# An antibody Fv against a DUF3240 protein from Stenotrophomonas pictorum

A lone aspartate stands out in this site on the DUF3240 domain-containing protein of Stenotrophomonas pictorum. It is the only acidic residue on a largely helical surface rich in small and aliphatic side chains. All structures and outcomes described here were computed, and none came from a binding experiment.

Target sequence (possibly one domain of the protein): MMPRVRLCLTFPRSLEATISDVLIAAPGLPGFTLISVEGHGGDFVNASTAERVRGRMDQRVLWMLVDQEKHQQVLALLRATVVSNLVHWWLEPVLDGGQLA

Starting Fv: VH: QVQLVESGGGVVQPGRSLRLSCAASGFEFKYFGMHWVRQAPGKGLEWVAVINEEGDSTSYIESVKGRFTISRDNSKNTLYLQMNSLRVEDTAVYYCALKHPLFGPGVSNWGQGTLVTVSS VL: DVVMTQSPLSLAVTLGQPASISCRSTQSLLHSKGFSYLNWFQQRPGQSPRRLIYKASRRASGVPDRFSGSESGTDFTLKISRVEAEDVGLYYCMQGLQIPLTFGQGTKVEIK

Here is the predicted structure of the unmutated complex.
Amino acid sequence: MMPRVRLCLTFPRSLEATISDVLIAAPGLPGFTLISVEGHGGDFVNASTAERVRGRMDQRVLWMLVDQEKHQQVLALLRATVVSNLVHWWLEPVLDGGQLA
Amino acid sequence: QVQLVESGGGVVQPGRSLRLSCAASGFEFKYFGMHWVRQAPGKGLEWVAVINEEGDSTSYIESVKGRFTISRDNSKNTLYLQMNSLRVEDTAVYYCALKHPLFGPGVSNWGQGTLVTVSS
Amino acid sequence: DVVMTQSPLSLAVTLGQPASISCRSTQSLLHSKGFSYLNWFQQRPGQSPRRLIYKASRRASGVPDRFSGSESGTDFTLKISRVEAEDVGLYYCMQGLQIPLTFGQGTKVEIK
């Protein structure tokens, strides 16, 4: 059994459609989970007018459970279409998992 | 950033051969399929060939089948087009192009092109 | 093969005015995942093509928002809301659903 990891991404709302489109289009990838969150404590260089007025960033957290070797393919697909220093990623080890039924 | 640079174009007589190269950088080449697309002088775009990530599945337009061979060397990040039995109607700028799943079997990023002129 | 037909083939536009280019496919470009694989490319004079629109209406990264795409059945439209001098060049639609990939004939946009 290949070791599994949770691939996590954070990025601004403005990149949601593009990142989602890439992951949906890619063959052989598992599904992902997308969570809307508020970003605090960062700079506002790329913030919308509404974000500047509120003082917080509309951000997304995305995660997917993948075989460890697959995460490099996912990053390669994203990097070829998304050139941004606002997308952060990391891996988390997964001890065990599966479908309940 | 995706960078694609073609080379190997030139002037050749009909019936001769040329090999085009496309050097890829700024992305992990081995995860992507690749295309060749050509444009005859003053004319529109014409798809020529595609190769998958591993290099074991290829397809061509009918007019070049049996004469052109697309191939790749993932250790050198290089795409190739071997063009044999060249004809005057093969005269064109040849572009290599990235196949990204976002576009289905389609084309996303283009190189700068290399000119192939076939004339006696 | 899927035939792509563009109109007009040539378009002269006054700076700051809108431009509209049509593309028609001989068959549906709708993929089983619910997207139409219709692409628009721009080729400025002396340059290689660059992507503008994918999935008929999605703007590629770095493309100004004055460019938009729409679809109705097998008819597709590229619009430039306010033409600028840098928009001169050739515009191609391409179907990305099936091999062989096929392009429209191209539309030359120029400033009058």
């Amino acid at each position: 059994m290949m070791p599994r990891v949770r691939l996590c991404l954070t990025f601004p709302r403005s990149l949601e459609a593009t990142i989602s489109d890439v992951l949906i289009a890619a063959p052989g990838l598992p599904g992902f989970t997308l969570i809307s969150v508020e970003g605090h404590g960062g700079d506002f260089v790329n913030a919308s007018t509404a974000e500047r007025v509120r003082g917080r960033m509309d951000q997304r957290v995305l995660w997917m459970l993948v075989d460890q070797e697959k995460h490099q393919q996912v990053l390669a697909l994203l990097r070829a279409t998304v050139v941004s220093n606002l997308v952060h990623w990391w891996l988390e080890p997964v001890l065990d998992g599966g479908q309940l039924a | 950033q995706v960078q694609l640079v073609e080379s190997g174009g030139g002037v050749v007589q009909p019936g001769r051969s040329l090999r085009l190269s496309c050097a890829a950088s700024g992305f992990e080449f081995k995860y992507f399929g690749m295309h060749w697309v050509r444009q005859a002088p003053g004319k529109g775009l014409e798809w020529v060939a595609v190769i998958n990530e591993e290099g074991d599945s290829t397809s061509y337009i009918e007019s070049v089948k049996g004469r052109f061979t697309i191939s790749r060397d993932n250790s050198k990040n290089t795409l190739y087009l071997q063009m044999n039995s060249l004809r005057v109607e093969d005269t064109a700028v040849y572009y290599c192009a990235l196949k990204h799943p976002l576009f289905g079997p389609g084309v996303s990023n283009w190189g700068q092109g290399t000119l192939v002129t076939v004339s006696s | 093969d899927v035939v792509m037909t563009q109109s007009p083939l040539s378009l002269a536009v006054t700076l700051g005015q809108p431009a509209s280019i049509s593309c028609r496919s001989t068959q549906s470009l709708l993929h089983s995942k619910g997207f139409s694989y219709l692409n628009w490319f721009q080729q400025r004079p002396g340059q290689s093509p660059r992507r503008l629109i994918y999935k008929a209406s999605r703007r590629a990264s770095g493309v100004p928002d004055r460019f938009s795409g729409s679809e109705s059945g097998t008819d597709f439209t590229l619009k430039i809301s306010r033409v600028e001098a840098e928009d001169v060049g050739l515009y191609y639609c391409m179907q990305g659903l099936q091999i062989p990939l096929t392009f429209g004939q191209g539309t030359k946009v120029e400033i009058k």

HC and LC mark the binder's heavy and light chains, each numbered sequentially rather than by an antibody scheme. Residues without a chain label belong to the target.

In the starting model, the aspartate, D21, formed salt bridges with LC K55 and LC R58 and a hydrogen bond with LC Y54. CDR-H1 lay along the helix carrying Q72, A76 and A80, while CDR-H3 reached between that helix and the one carrying D21. Each mutant was built on the current lead and compared with it, beginning with the starting design.

## CDR-H1, CDR-H3 and nearby LC contacts

HC Y31F/F32Y ranked far worse than the start. In CDR-H1, HC Y31 had rested against Q72, Q73 and A76, and HC F32 against A76, L77 and A80. The mutant could not be placed reliably on the target. One swap removed a hydroxyl and the other added one, perhaps at a cost on a nonpolar patch, but their effects could not be separated.

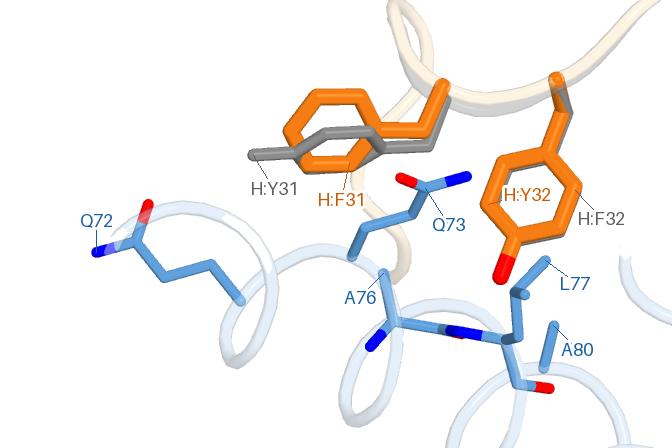
HC Y31F/F32Y laid onto the earlier pose near Q72, Q73, A76, L77 and A80, with old side chains gray, new ones orange and target residues blue. The close-ups each come from a single predicted structure, whose polar contacts are dashed; the description keeps to bonds found in a majority of the models.

HC P101L/L102E was a much poorer predicted binder. These CDR-H3 positions had supplied nonpolar contacts, HC P101 with P27 and L77, and HC L102 with D21 and V22. No dependable binding pose emerged. Losing the proline may have loosened the loop, and the glutamate would have brought a negative charge next to D21.

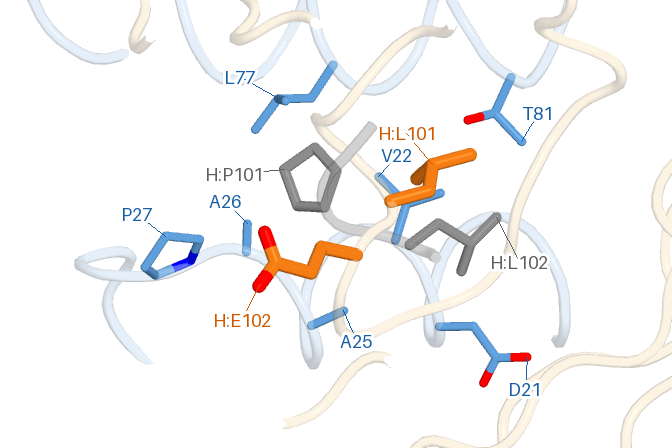
HC P101L/L102E with D21, V22, A25, A26, P27, L77 and T81.

Combining HC Y31S with LC Y54R also ranked far worse, and left the Fv's position uncertain. Serine was probably too short to cover Q72, Q73 and A76 as the tyrosine ring had. LC Y54, a framework residue, had hydrogen-bonded to D21. Arginine suited that partner in charge, but might have crowded the basic residues already there.

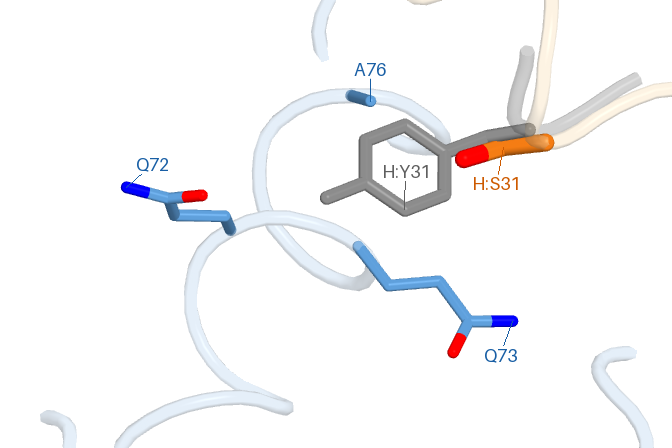
HC Y31S laid onto the earlier pose, beside Q72, Q73 and A76.

With HC E28M/F32V, the ranking fell sharply. HC E28 had leaned on A76, next to the patch covered by HC F32, and the model gave no trustworthy contacts for either replacement. A short, branched valine would plausibly leave much of A76, L77 and A80 uncovered, though the methionine may have contributed too.

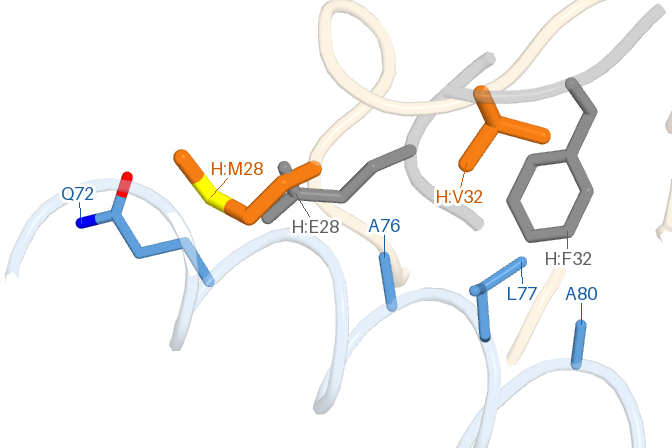
HC E28M/F32V with Q72, A76, L77 and A80.

HC Y31F/L98W came out far worse as well, without a settled pose. Phenylalanine kept a ring at the position facing Q72, Q73 and A76. HC L98 in CDR-H3 had only grazed A80, and a bulky tryptophan there could have disturbed the base of the loop. Neither swap was tested alone.

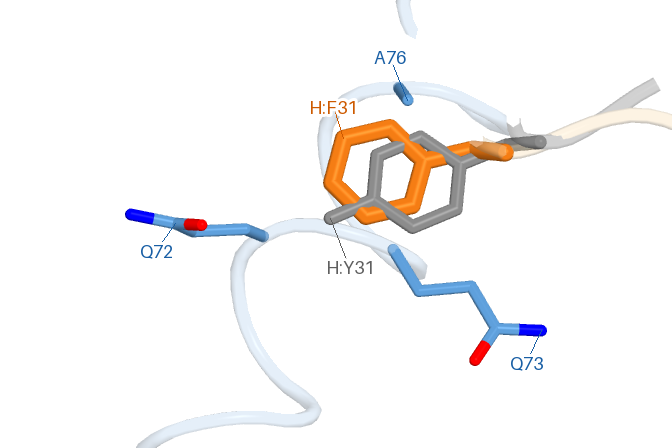
HC Y31F beside Q72, Q73 and A76.

HC H100W/LC K33V gave a far poorer predicted binder. HC H100 had fitted against V22 and T81 while hydrogen-bonding to the L77 backbone, and LC K33 in CDR-L1 had bonded to the I24 backbone. The new complex was too uncertain to interpret. Tryptophan may have been too large for the histidine's space, and a valine side chain cannot donate a hydrogen bond.

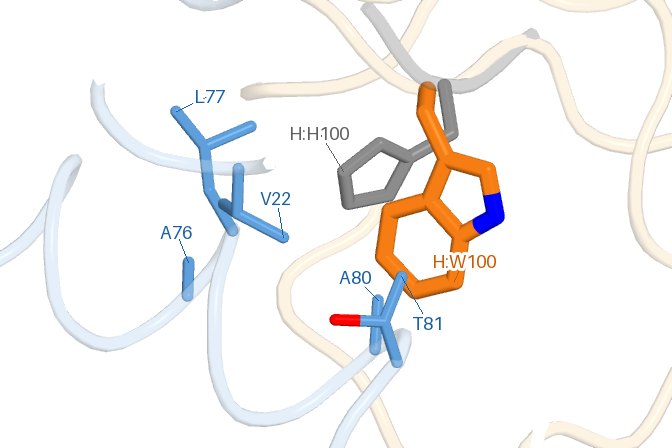
HC H100W laid onto the earlier pose, among V22, A76, L77, A80 and T81.

The single swap HC F32M ranked far worse. Although methionine is hydrophobic and of similar size, replacing the ring on A76, L77 and A80 was enough to lose a reliable pose. Together with the tyrosine and valine mutants, this suggested that the patch favored a flat, rigid, wholly nonpolar side chain. The starting design remained the current lead.

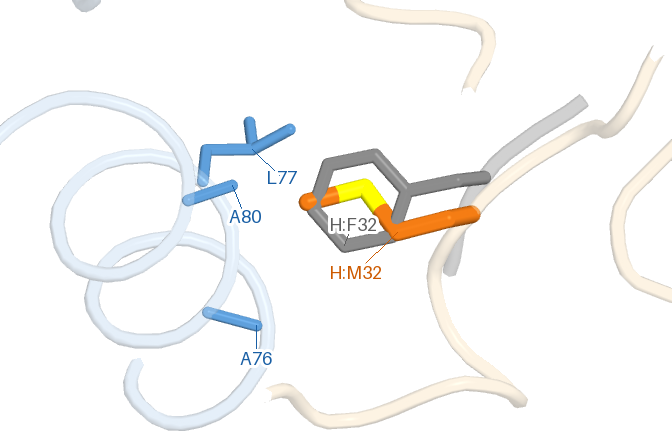
HC F32M against A76, L77 and A80.

## CDR-L2 and the rim of the site

LC K55Y ranked better and became the current lead. The CDR-L2 lysine had made a salt bridge with D21, whereas the tyrosine only brushed D21 and A25. Meanwhile, LC R58 gained a packing contact with D21. The lysine's charge may have been redundant, and its removal may have let the arginine settle closer.

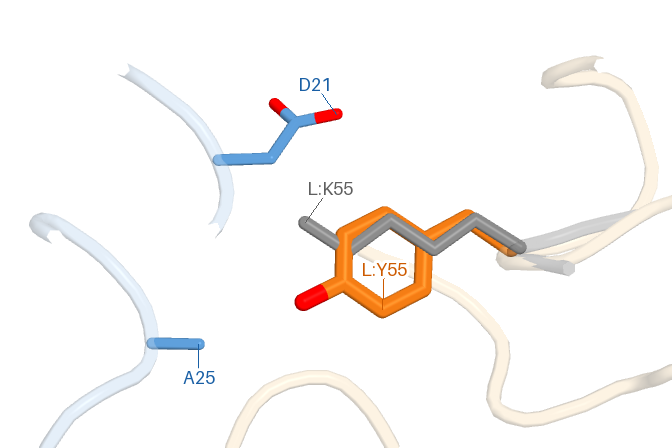
LC K55Y near D21 and A25.

HC P105V/LC A60L was a better predicted binder again, and both swaps were carried forward. Neither position, in CDR-H3 and CDR-L2 respectively, touched the target consistently before or after. Elsewhere, HC P101 moved from P27 onto A25 and A26, HC H100 lost its packing on L77, and framework residue LC R51 gained a hydrogen bond to the A80 backbone. An indirect change in how the loops sat seemed likely, with no way to credit either swap alone.

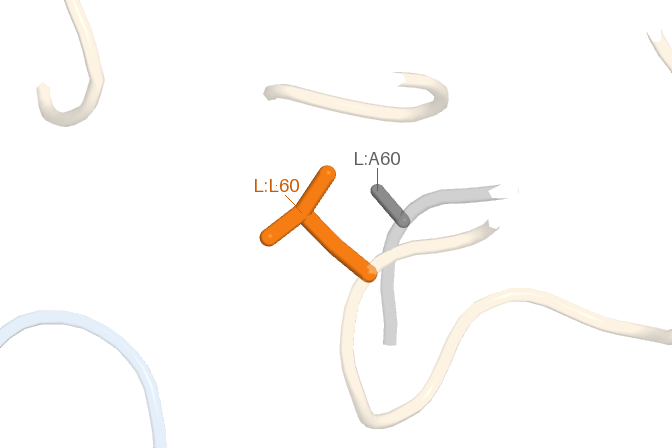
LC A60L, with no target residue close enough to be drawn.

HC N109V/LC K33I ranked worse than the current lead. HC position 109, in CDR-H3, barely met A80 as either asparagine or valine. LC K33 had by now been hydrogen-bonding to the backbones of I24 and A25, and isoleucine made no lasting contact in its place. A bond from LC R51 to the T81 backbone also disappeared. Losing these polar links was a plausible cause, since exposed backbone carbonyls suit a donor such as lysine.

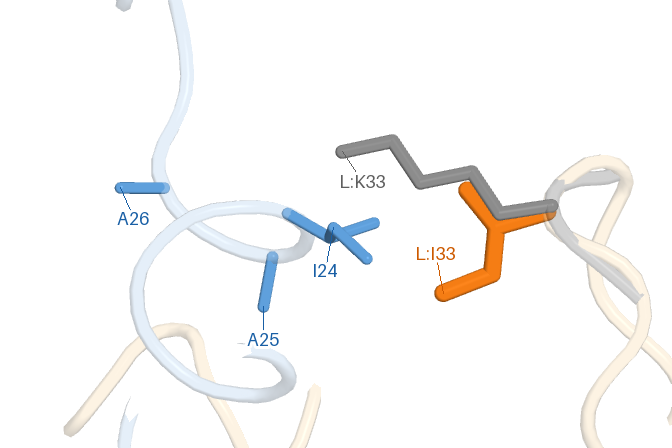
LC K33I near I24, A25 and A26.

## Side chains facing the two helices

HC L102F/LC Y55G proved a far poorer predicted binder, with no credible placement on the target. In the current lead, HC L102 lay against D21, V22 and T81, and LC Y55 packed against D21. Phenylalanine may have overfilled the space between the helices, while glycine stripped a side chain from around the aspartate.

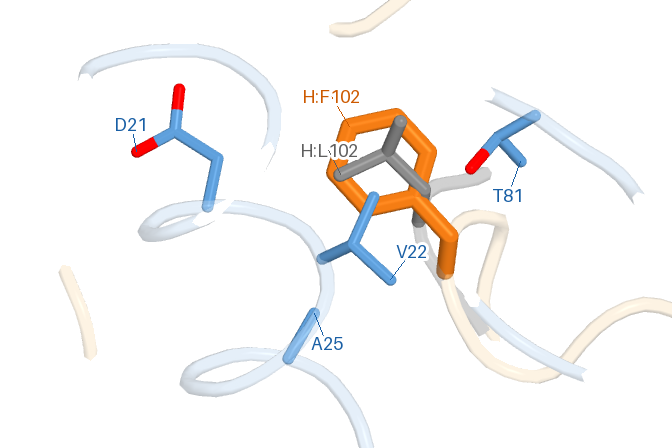
HC L102F with D21, V22, A25 and T81.

HC Y31F/LC R59P left the ranking about the same and was not kept. HC Y31 had been hydrogen-bonding to Q72 as well as packing on Q72, Q73 and A76. Phenylalanine retained only the packing on the glutamines. LC position 59 in CDR-L2 skimmed T18 with either residue. The hydroxyl thus looked dispensable in this background, which cast suspicion on the partner swaps in the earlier HC Y31F mutants.

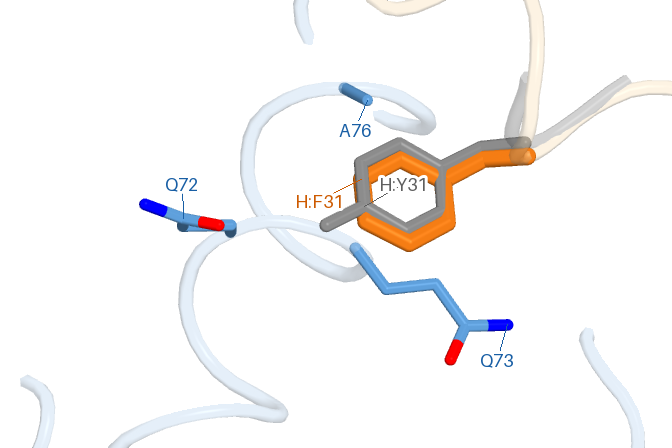
HC Y31F next to Q72, Q73 and A76.

For HC P101L/LC Y54L, the ranking was far worse and the pose unresolved. HC P101 had nestled against A25, A26 and L77, and LC Y54 had both packed against D21 and hydrogen-bonded to it. Leucine offered neither the proline's backbone restraint nor the tyrosine's hydroxyl. Each position had now featured in two large drops, though always alongside another swap.

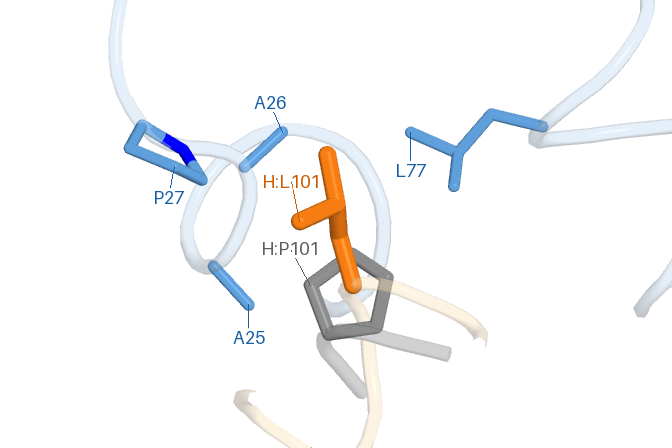
HC P101L with A25, A26, P27 and L77.

HC L102F/N109S likewise ranked far worse and yielded no convincing complex. HC N109 had made only a glancing contact with A80, while HC L102 was lodged among D21, V22 and T81. A second large drop with phenylalanine pointed toward a size or shape limit there, although an effect of the serine could not be excluded.

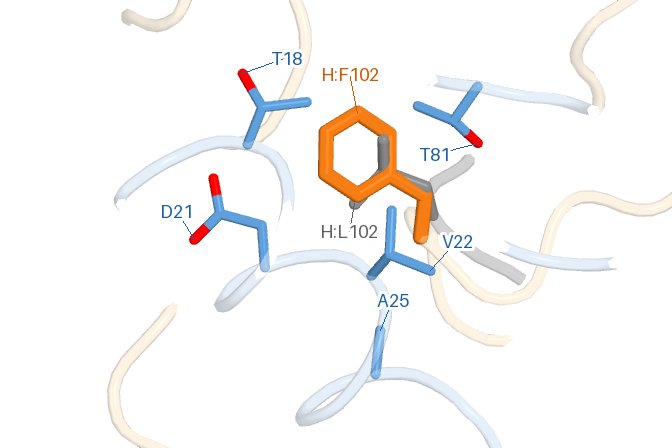
HC L102F among T18, D21, V22, A25 and T81.

## Positions at and beyond the edge

LC R59S made no real difference to the ranking, so the current lead stood. Serine, like arginine and proline, scarcely reached T18. This position apparently needed neither length nor charge.

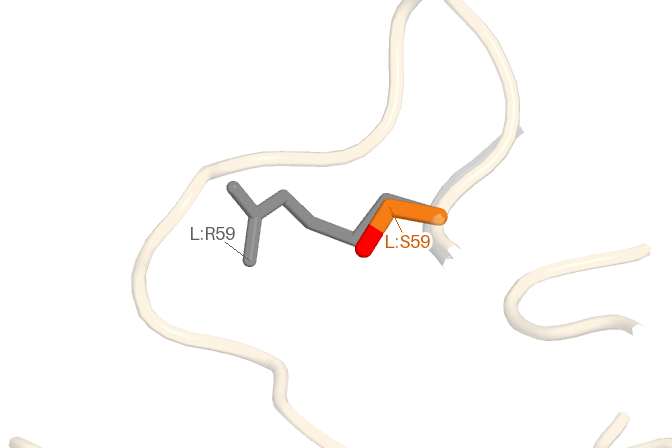
LC R59S, with no target residue within drawing range.

HC F29I/LC L101V ranked better and became the current lead. These CDR-H1 and CDR-L3 positions had no persistent target contact in either form. HC H100 regained its packing on L77, and HC N109 formed a hydrogen bond to the A80 backbone. In exchange, HC Q1 left V83, HC V2 left A80, and LC R51 lost its bond to T81. Altered packing within the Fv may have reseated the loops, but the contacts did not clearly explain the gain.

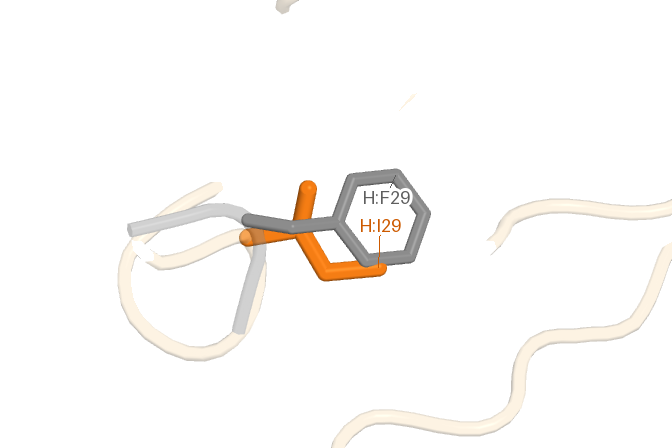
HC F29I, with no target residue near enough to show.

## The assembled interface

The best design overall carried HC F29I/P105V and LC K55Y/A60L/L101V. It ranked far better than the start and had a confidently predicted interface.

Final Fv: VH: QVQLVESGGGVVQPGRSLRLSCAASGFEIKYFGMHWVRQAPGKGLEWVAVINEEGDSTSYIESVKGRFTISRDNSKNTLYLQMNSLRVEDTAVYYCALKHPLFGVGVSNWGQGTLVTVSS VL: DVVMTQSPLSLAVTLGQPASISCRSTQSLLHSKGFSYLNWFQQRPGQSPRRLIYYASRRLSGVPDRFSGSESGTDFTLKISRVEAEDVGLYYCMQGLQIPVTFGQGTKVEIK

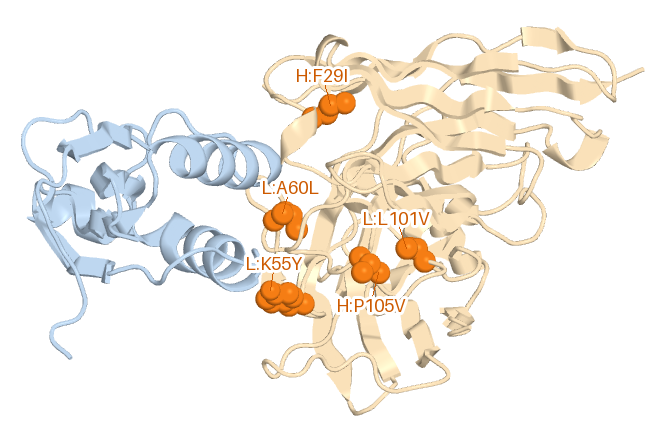
The whole final complex, with the target pale blue, the binder pale orange and side chains that differ from the start as orange spheres.

## What the target wants

The predictions favored phenylalanine at HC 32 over A76, L77 and A80, where even methionine was costly. Beside it, HC 31 appeared to need an aromatic ring against Q72 and Q73, with the hydroxyl optional. Between the helices, they favored compact HC H100, P101 and L102, with the histidine bonding to the L77 backbone. Bulkier or acidic replacements there all ranked far worse, though each came with a second swap.

Around D21, the favored arrangement was a salt bridge from LC R58, a hydrogen bond from LC Y54, and tyrosine rather than lysine at LC 55. At the rim, the best model paired target backbone with polar side chains: LC K33 with I24, HC N109 and LC R51 with A80, and LC S61 with T81.

On this predicted evidence, a designer should avoid replacing HC F32, enlarging the CDR-H3 contact residues, placing an acid near D21, or trading hydrogen-bond donors for aliphatic side chains. LC 59 tolerated change, and positions just outside the contact surface offered room for better predicted binding.